# An antibody Fv against a CopG-family ribbon-helix-helix protein

The target is a CopG-family ribbon-helix-helix protein from Gammaproteobacteria: MNRMSVSLSPEMEKLIEETSKRDGITKSEVIRKAFALLQISETEKKKGRAIGIIHEDQHNHEMKVVGKIVGL

The starting Fv, with heavy (H:) and light (L:) chains each numbered sequentially: VH: QVQLQQSGPEDVKPGASVKISCKASGYSSSFDFLDFNWVKQSPGKGLEWLAHIWVLINPNYNPSLKSRATLTVDKSSSTVYLELRSLTSEDSSVYYCARDDTETDELGMQYWGQGTTVTVSS VL: DIVMTQTPSSLPVSLGDQASISCRSSQSLVDSNGDSLLEWYLQKPGQSPKLLIYKASDRASGVPDRFSGSGSGTDFTLKISRVEAEDLGIYYCFQDYNLPLTFGAGTKLELK

Predicted starting complex, target first:
């Protein structure tokens, strides 16, 4: 296991802490989820795809794309 | 060496449920970074893609499953499960798990389990 | 759903022959990178499928160079320059362009 030191901005620290509290998970698990999203983005870009923001109707499960995340 | 080890054969009756396991080993990255596919092969027929899951993200299912399937993950054992409910004779098949090699630029399902035979008989 | 049509369904050959298998998709498989998201798999008797080709023409690691894939968009071909006994089995094309992901019906490569 390799270690790396990074400087976190106050807003990054706040986001990690609030996510950890809200979801009942460790700060380490919050970070792993962030890097899992990065991994998905990297893999899907090789297939010409991107991460989308969707709205899902809970009754019929139809999905509408309302945005695309760029810059990941 | 990357391996996918599936659970053994199942012989069940119509209307029952089955839960098939796929245990991953030999990968170098975190289990949280892996993805898995399930693929069905009916006797004398071709391959059908059933489902895909990134370990940390909700799965995508083939509509042909008609909401009878659930993928779950046990991170402590590096295992993904496919549960099939309300089985009929048409579900008698070999079920494969497969995963992409996310550590290289190669695309496609590079690693496959040995398959799990499910037999549904009255 | 994207329908993948393979021809022929059965291809009898003699060892040493050149073999050619066709796959046609009902929609273009070209992604925003300009790559066609088409894969070829071989399933030998009693074995799990094995990846041969990705992005229509790129050989997977460990696949002999007698296998070549070609085509773009909707029409794809897998060629085997000199068939060997270990090449016998069922070949499937597969699209990873849109959900649900779909296979062709397969082409059985068998001895005459």
């Amino acid at each position: 296991m390799n270690r790396m030191s990074v400087s976190l901005s106050p807003e990054m620290e706040k986001l990690i802490e609030e996510t950890s509290k809200r979801d009942g998970i460790t700060k380490s698990e919050v970070i792993r989820k962030a890097f899992a999203l990065l991994q998905i983005s990297e893999t899907e870009k090789k297939k010409g795809r991107a991460i989308g923001i969707i709205h899902e109707d809970q009754h019929n499960h139809e999905m509408k794309v309302v945005g695309k995340i760029v810059g990941l | 060496q990357v391996q996918l080890q599936q659970s053994g054969p199942e012989d069940v009756k119509p209307g029952a449920s089955v839960k098939i396991s796929c245990k991953a080993s030999g990968y170098s990255s975190s289990f949280d970074f892996l993805d898995f596919n399930w693929v069905k092969q009916s006797p004398g027929k071709g391959l059908e893609w059933l489902a895909h899951i990134w370990v940390l993200i909700n799965p995508n299912y083939n509509p042909s499953l008609k909401s009878r399937a659930t993928l779950t993950v046990d991170k402590s054992s590096s295992t993904v499960y496919l549960e099939l409910r309300s089985l009929t004779s048409e579900d008698s098949s070999v079920y494969y798990c497969a995963r992409d090699d996310t550590e290289t630029d190669e695309l496609g399902m590079q690693y496959w389990g040995q398959g799990t035979t499910v037999t549904v008989s009255s | 759903d994207i329908v993948m049509t393979q021809t022929p369904s059965s291809l009898p050959v003699s060892l040493g022959d050149q073999a050619s298998i066709s796959c046609r998709s009902s929609q273009s498989l070209v992604d925003s990178n300009g790559d066609s998201l088409l894969e070829w798999y071989l399933q030998k008797p009693g074995q799990s499928p094995k990846l041969l080709i990705y992005k229509a023409s790129d050989r997977a690691s460990g696949v002999p160079d007698r296998f070549s894939g070609s085509g773009s968009g909707t029409d794809f071909t897998l060629k085997i320059s000199r068939v060997e006994a270990e090449d016998l089995g069922i070949y499937y094309c597969f699209q990873d362009y849109n959900l649900p992901l779909t296979f062709g019906a397969g082409t059985k490569l068998e001895l005459k």

All structures and binding effects described here were predicted by computation, and none was measured in a laboratory.

## The light-chain loops and the target helix

The first variant combined L:D31E and L:L37F in CDR-L1. L:Asp31 had rested against Lys47 and Gly48 of the target (whose residues carry no prefix) and hydrogen-bonded to the Gly48 backbone, while L:Leu37 touched Lys47. The modelled interaction got weaker than in the starting design, which remained the baseline. No reliable pose emerged, though two larger side chains may have crowded Lys47.

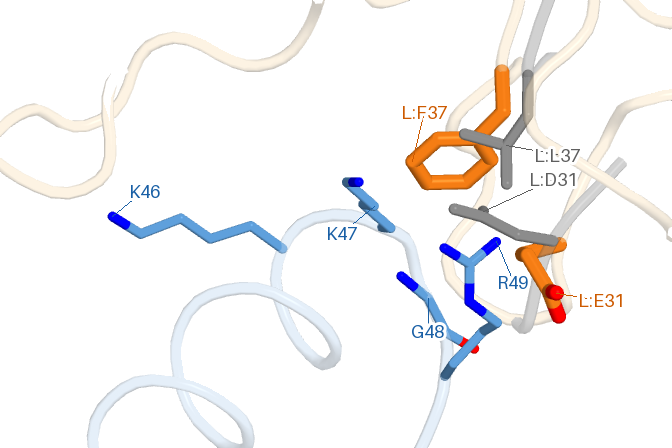
L:D31E and L:L37F beside Lys46, Lys47, Gly48 and Arg49, with old side chains gray, new ones orange and target residues blue. Dashes in these pictures mark polar contacts in a single prediction; the text goes by what most predictions agree on, which may be fewer bonds.

Next came H:F33W with L:N33R. H:Phe33 in CDR-H1 had lain against Phe35 and Ala36, and L:Asn33 had hydrogen-bonded to the Lys45 backbone. Predicted affinity fell, and the complex could not be placed with confidence. Tryptophan may have been too bulky for the helix surface, or arginine unwelcome beside a run of lysines.

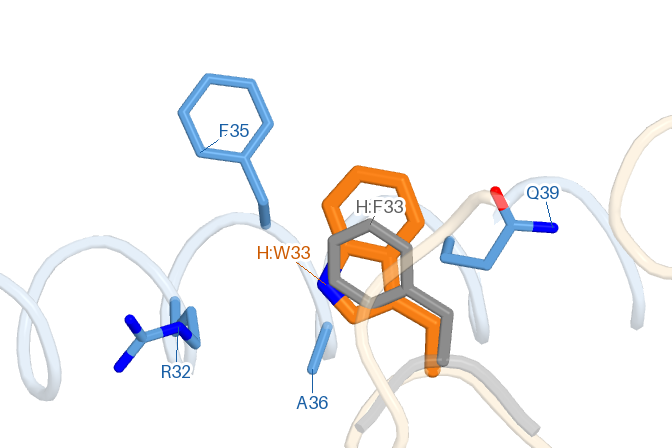
H:F33W beside Arg32, Phe35, Ala36 and Gln39.

H:W54F changed the CDR-H2 tryptophan covering Ile40 and Thr43, while L:D31N removed the charge beside Lys47 and Gly48. Predicted binding was about the same, and neither swap was kept. H:Phe54 covered the same patch plus Glu44, and H:Phe33 reached Gln39. L:Asn31 stayed in contact but hydrogen-bonded to the backbone of Lys47 instead of Gly48. Similar shapes seemed able to do similar work.

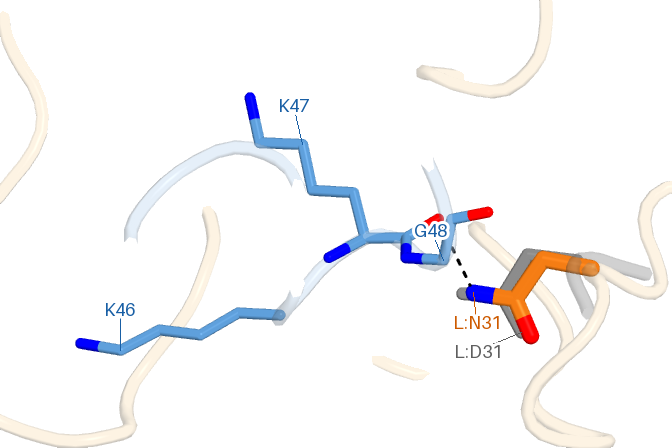
L:D31N beside Lys46, Lys47 and Gly48.

H:W54I and H:L56G shrank two CDR-H2 side chains, the first lying on Ile40 and Thr43, the second on Lys33 and Ala36. This variant was predicted to bind more weakly and had no dependable pose. Lost nonpolar coverage of the helix was a plausible cause.

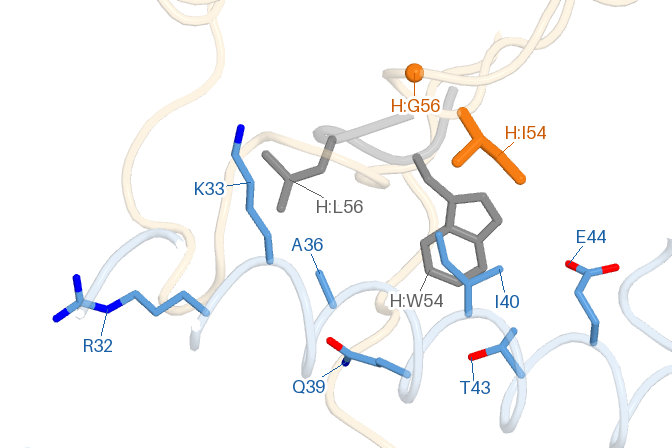
H:W54I and H:L56G beside Arg32, Lys33, Ala36, Gln39, Ile40, Thr43 and Glu44.

H:W54F, over Ile40 and Thr43, was then paired with L:D96L. In CDR-L3, L:Asp96 had formed salt bridges with Lys47 and Arg49 and a backbone hydrogen bond to Arg49. The modelled interaction weakened, leaving the pose uncertain. Because H:Phe54 had been tolerated earlier, suspicion fell on the leucine, which could not balance either positive charge.

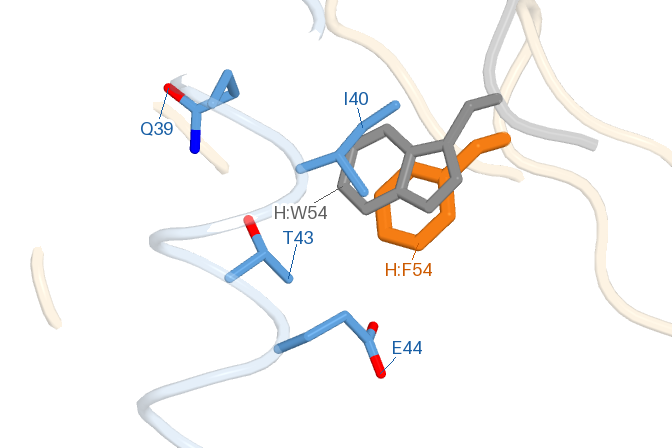
H:W54F beside Gln39, Ile40, Thr43 and Glu44.

L:N33L alone replaced the amide that bonded to the Lys45 backbone. Predicted affinity held roughly level, and the baseline stood. The leucine settled against Lys46 and Gly48, while L:Asp31 lost its hydrogen bond to Gly48. New packing may have offset the lost polar contacts.

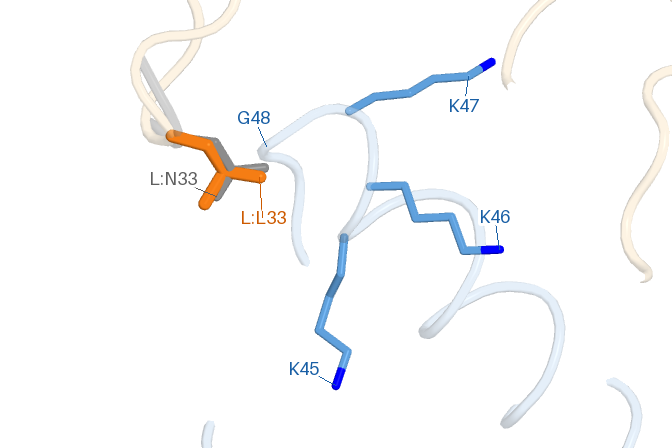
L:N33L beside Lys45, Lys46, Lys47 and Gly48.

## The Ala36 surface and the Lys47 site

H:F33A removed the ring that lay against Phe35 and Ala36. The variant was predicted to bind more tightly and became the baseline. H:Ala33 touched Ala36 and Gln39, and H:Trp54 now reached Glu44. Meanwhile H:Leu56 drew away from Lys33 and Ala36, and framework H:Lys75 came near the like-charged Lys33. The small side chain probably let the helix settle differently, with benefits that outweighed those costs.

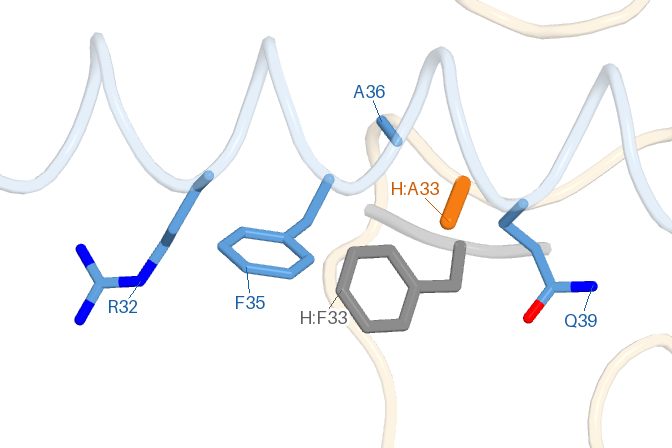
H:F33A beside Arg32, Phe35, Ala36 and Gln39.

H:L107K and L:L37I altered two leucines that touched Lys47; the first, in CDR-H3, also touched Lys46. Predicted affinity fell sharply, and no trustworthy pose was found. A new positive charge beside two lysines was the likelier problem, although the isoleucine was never tested separately.

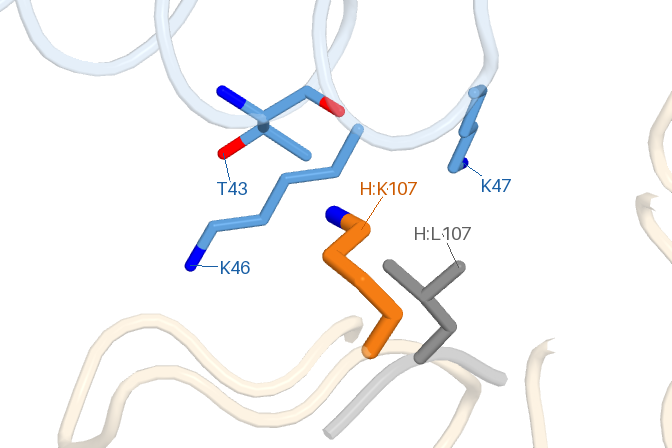
H:L107K beside Thr43, Lys46 and Lys47.

L:D96E lengthened the acid that paired with Lys47 and Arg49. The modelled interaction was essentially unchanged, so aspartate stayed. Glutamate kept the Lys47 salt bridge and the backbone bond to Arg49 but lost the Arg49 salt bridge. This suggested that Lys47 was the more important charge partner.

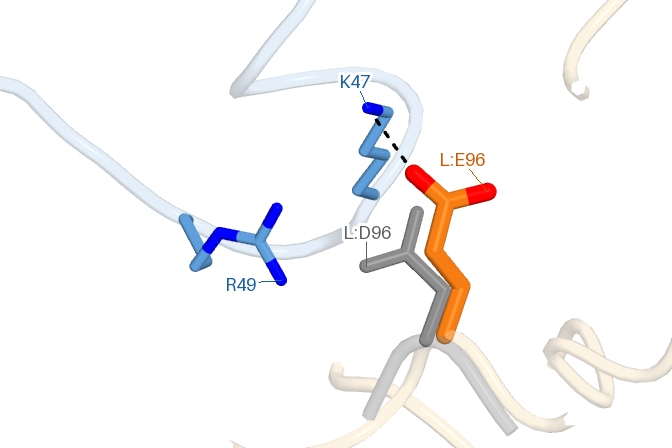
L:D96E beside Lys47 and Arg49.

## The Ile40 patch

H:D32T removed an acid close to the like-charged Glu29. With it, H:W54D replaced the tryptophan that covered Ile40, Thr43 and Glu44 and, in this baseline, also hydrogen-bonded to Glu44. The variant was predicted to bind much more weakly, with no settled pose. Aspartate probably left Ile40 uncovered and repelled Glu44, masking any relief near Glu29.

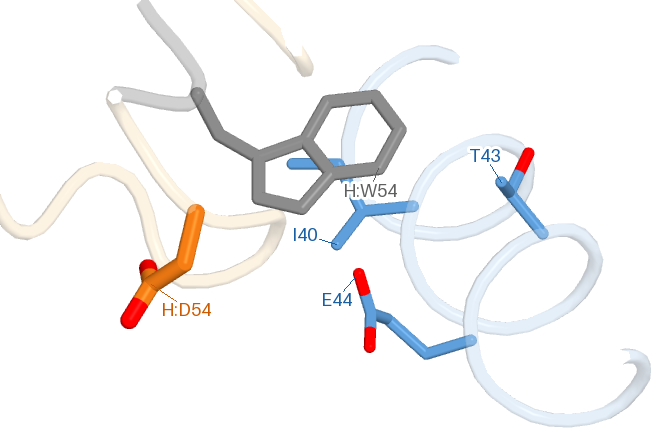
H:W54D beside Ile40, Thr43 and Glu44, with the variant laid onto the earlier design's pose.

H:A33F restored the ring where alanine touched Ala36 and Gln39, and H:W54F again changed the residue over Ile40, Thr43 and Glu44. Predicted affinity dropped steeply, and the binding geometry was unresolved. The loss was consistent with undoing H:F33A, and phenylalanine also lacked the ring NH needed to hydrogen-bond to Glu44. Both phenylalanines had been tolerated together alongside L:D31N, but against a baseline with lower predicted affinity.

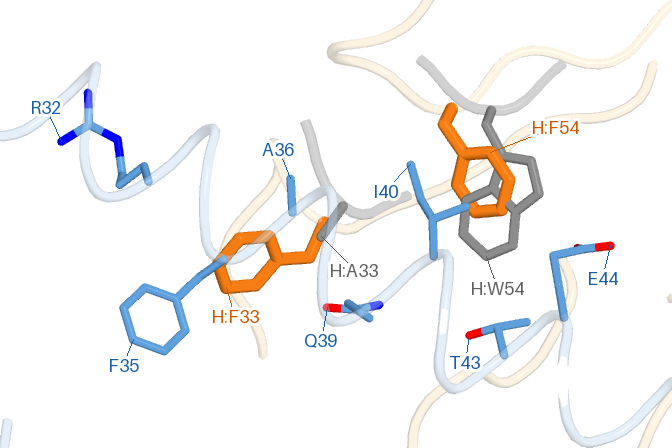
H:A33F and H:W54F beside Arg32, Phe35, Ala36, Gln39, Ile40, Thr43 and Glu44.

H:W54L and L:D96W changed both the tryptophan on the Ile40 patch and the acid facing Lys47 and Arg49. The modelled interaction became far weaker and yielded no credible pose. Either the smaller cover on the helix or the exchange of a charge for a bulky ring could have been responsible.

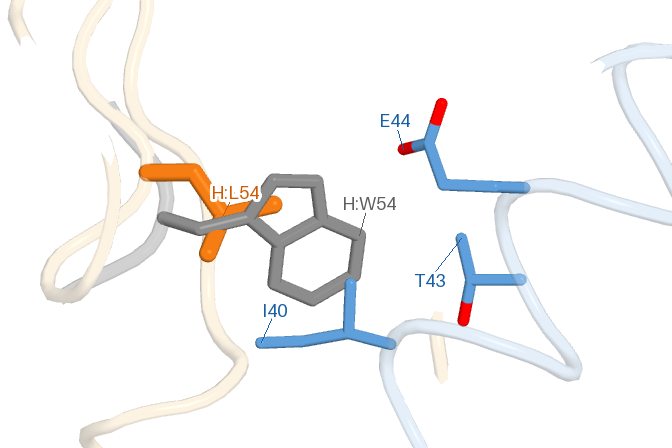
H:W54L beside Ile40, Thr43 and Glu44.

## Around Lys46, Lys47 and Arg32

H:D105W replaced a CDR-H3 aspartate that formed a salt bridge with Lys46. Predicted binding hardly moved, and the swap was not retained. The tryptophan lay against Lys46, so contact with the lysine's long hydrocarbon stem may have compensated for the lost ion pair.

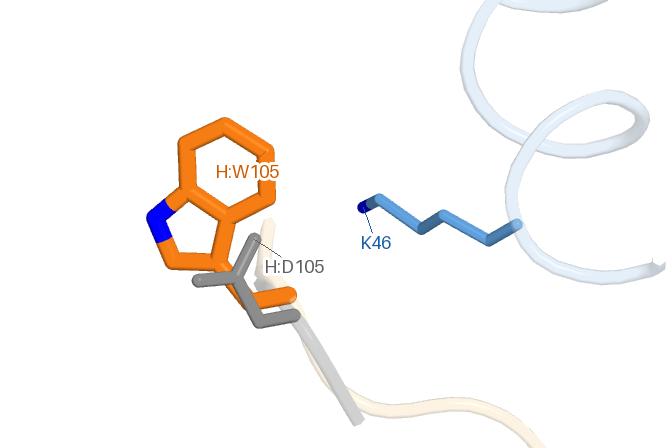
H:D105W beside Lys46.

H:D100E extended a CDR-H3 acid paired with Lys47, and L:D31N revisited the aspartate touching Lys47 and Gly48. Predicted affinity rose, and both swaps entered the baseline. H:Glu100 kept the salt bridge, L:Asn31 hydrogen-bonded to the Lys47 backbone, and L:Asn33 gained a bond to the Lys46 backbone. A better fit to the target's main chain may have helped, but neither swap was tested alone, and L:D31N had brought no net gain alongside H:W54F.

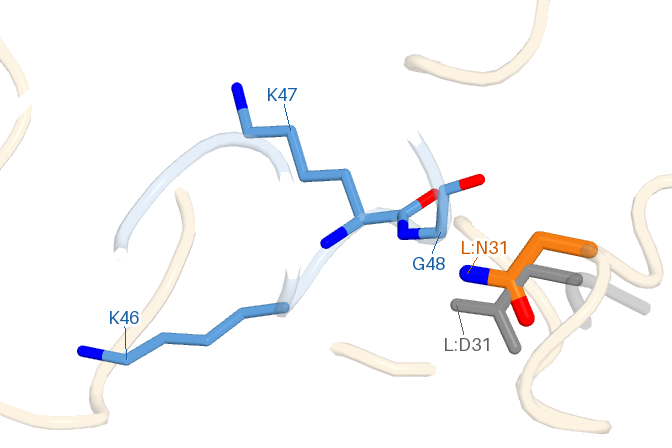
L:D31N beside Lys46, Lys47 and Gly48.

H:S30N changed a CDR-H1 serine touching Arg32, while H:I57V shortened a CDR-H2 side chain resting on Ile40. The modelled interaction got stronger, and this pair too was carried forward. H:Asn30 kept the Arg32 contact and added a hydrogen bond to its backbone. H:Val57 only grazed Ile40, and H:Leu56 also loosened its contact there. The new bond offered the simplest explanation, though the valine might have contributed.

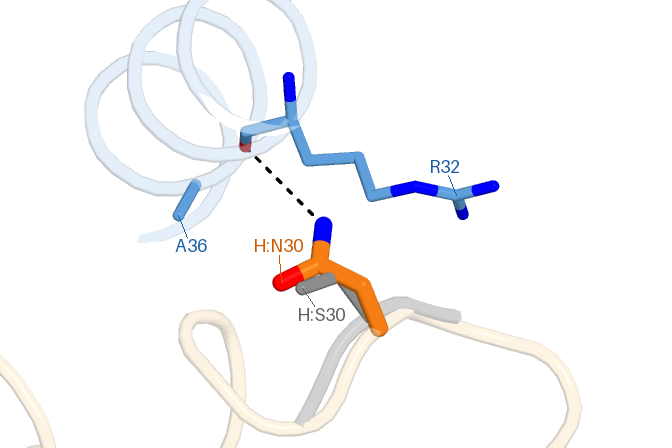
H:S30N beside Arg32 and Ala36.

H:N30T replaced the amide bonded to the Arg32 backbone, and H:L56G removed a side chain that only brushed Lys33, Ala36 and Ile40. Predicted affinity fell, so both were discarded. Threonine still touched Arg32 but made no hydrogen bond, and glycine had no lasting target contact. This supported a role for the amide, although glycine could also have made CDR-H2 too flexible.

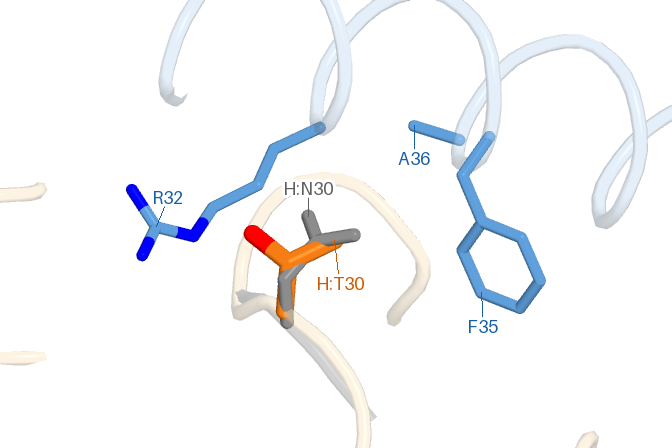
H:N30T beside Arg32, Phe35 and Ala36.

L:N31L and L:L37F changed two neighbors of Lys47, of which the asparagine also bonded to its backbone and touched Gly48. The variant was predicted to bind more weakly than the baseline. L:Leu31 kept the packing without the hydrogen bond, and L:Phe37 touched Lys46 and Lys47. Elsewhere, H:Leu107 lost Lys47, and L:Ser32 and L:Asn33 lost their bonds to the backbones of Gly48 and Lys45. The added nonpolar bulk apparently disturbed the surrounding polar network.

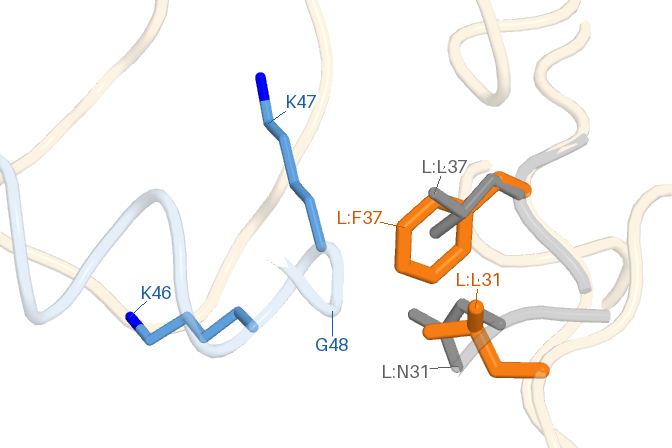
L:N31L and L:L37F beside Lys46, Lys47 and Gly48.

## The interface as a whole

The best design carried H:S30N, H:F33A, H:I57V, H:D100E and L:D31N. It was predicted to bind far more tightly than the starting Fv, with moderate confidence in the modelled interface.

Its sequence was: VH: QVQLQQSGPEDVKPGASVKISCKASGYSSNFDALDFNWVKQSPGKGLEWLAHIWVLVNPNYNPSLKSRATLTVDKSSSTVYLELRSLTSEDSSVYYCAREDTETDELGMQYWGQGTTVTVSS VL: DIVMTQTPSSLPVSLGDQASISCRSSQSLVNSNGDSLLEWYLQKPGQSPKLLIYKASDRASGVPDRFSGSGSGTDFTLKISRVEAEDLGIYYCFQDYNLPLTFGAGTKLELK

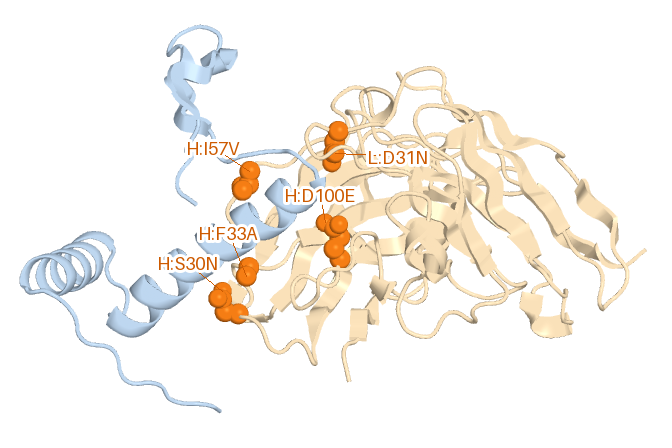
The final complex, with the target pale blue, the binder pale orange and side chains that differ from the start as orange spheres.

Around Lys47, the predictions favored acids at H:100 and L:96, with leucines at H:107 and L:37 against the lysine. They also favored small polar residues in CDR-L1, namely L:Asn31, L:Ser32 and L:Asn33, bonding to the backbone from Lys45 to Gly48. L:33 and H:105 were permissive, accepting leucine and tryptophan respectively.

Along the helix, the predictions favored a small side chain at H:33 opposite Ala36 and Gln39, the only gain traced to a single swap. The best design paired it with tryptophan at H:54 across Ile40, Thr43 and Glu44, and asparagine at H:30 reaching the Arg32 backbone.

The changes to avoid, inferred mostly from paired swaps, were bulk at H:33, a nonaromatic residue at H:54, glycine at H:56, loss of the L:96 acid, extra bulk at L:31 and L:37, and positive charge facing the target's lysines.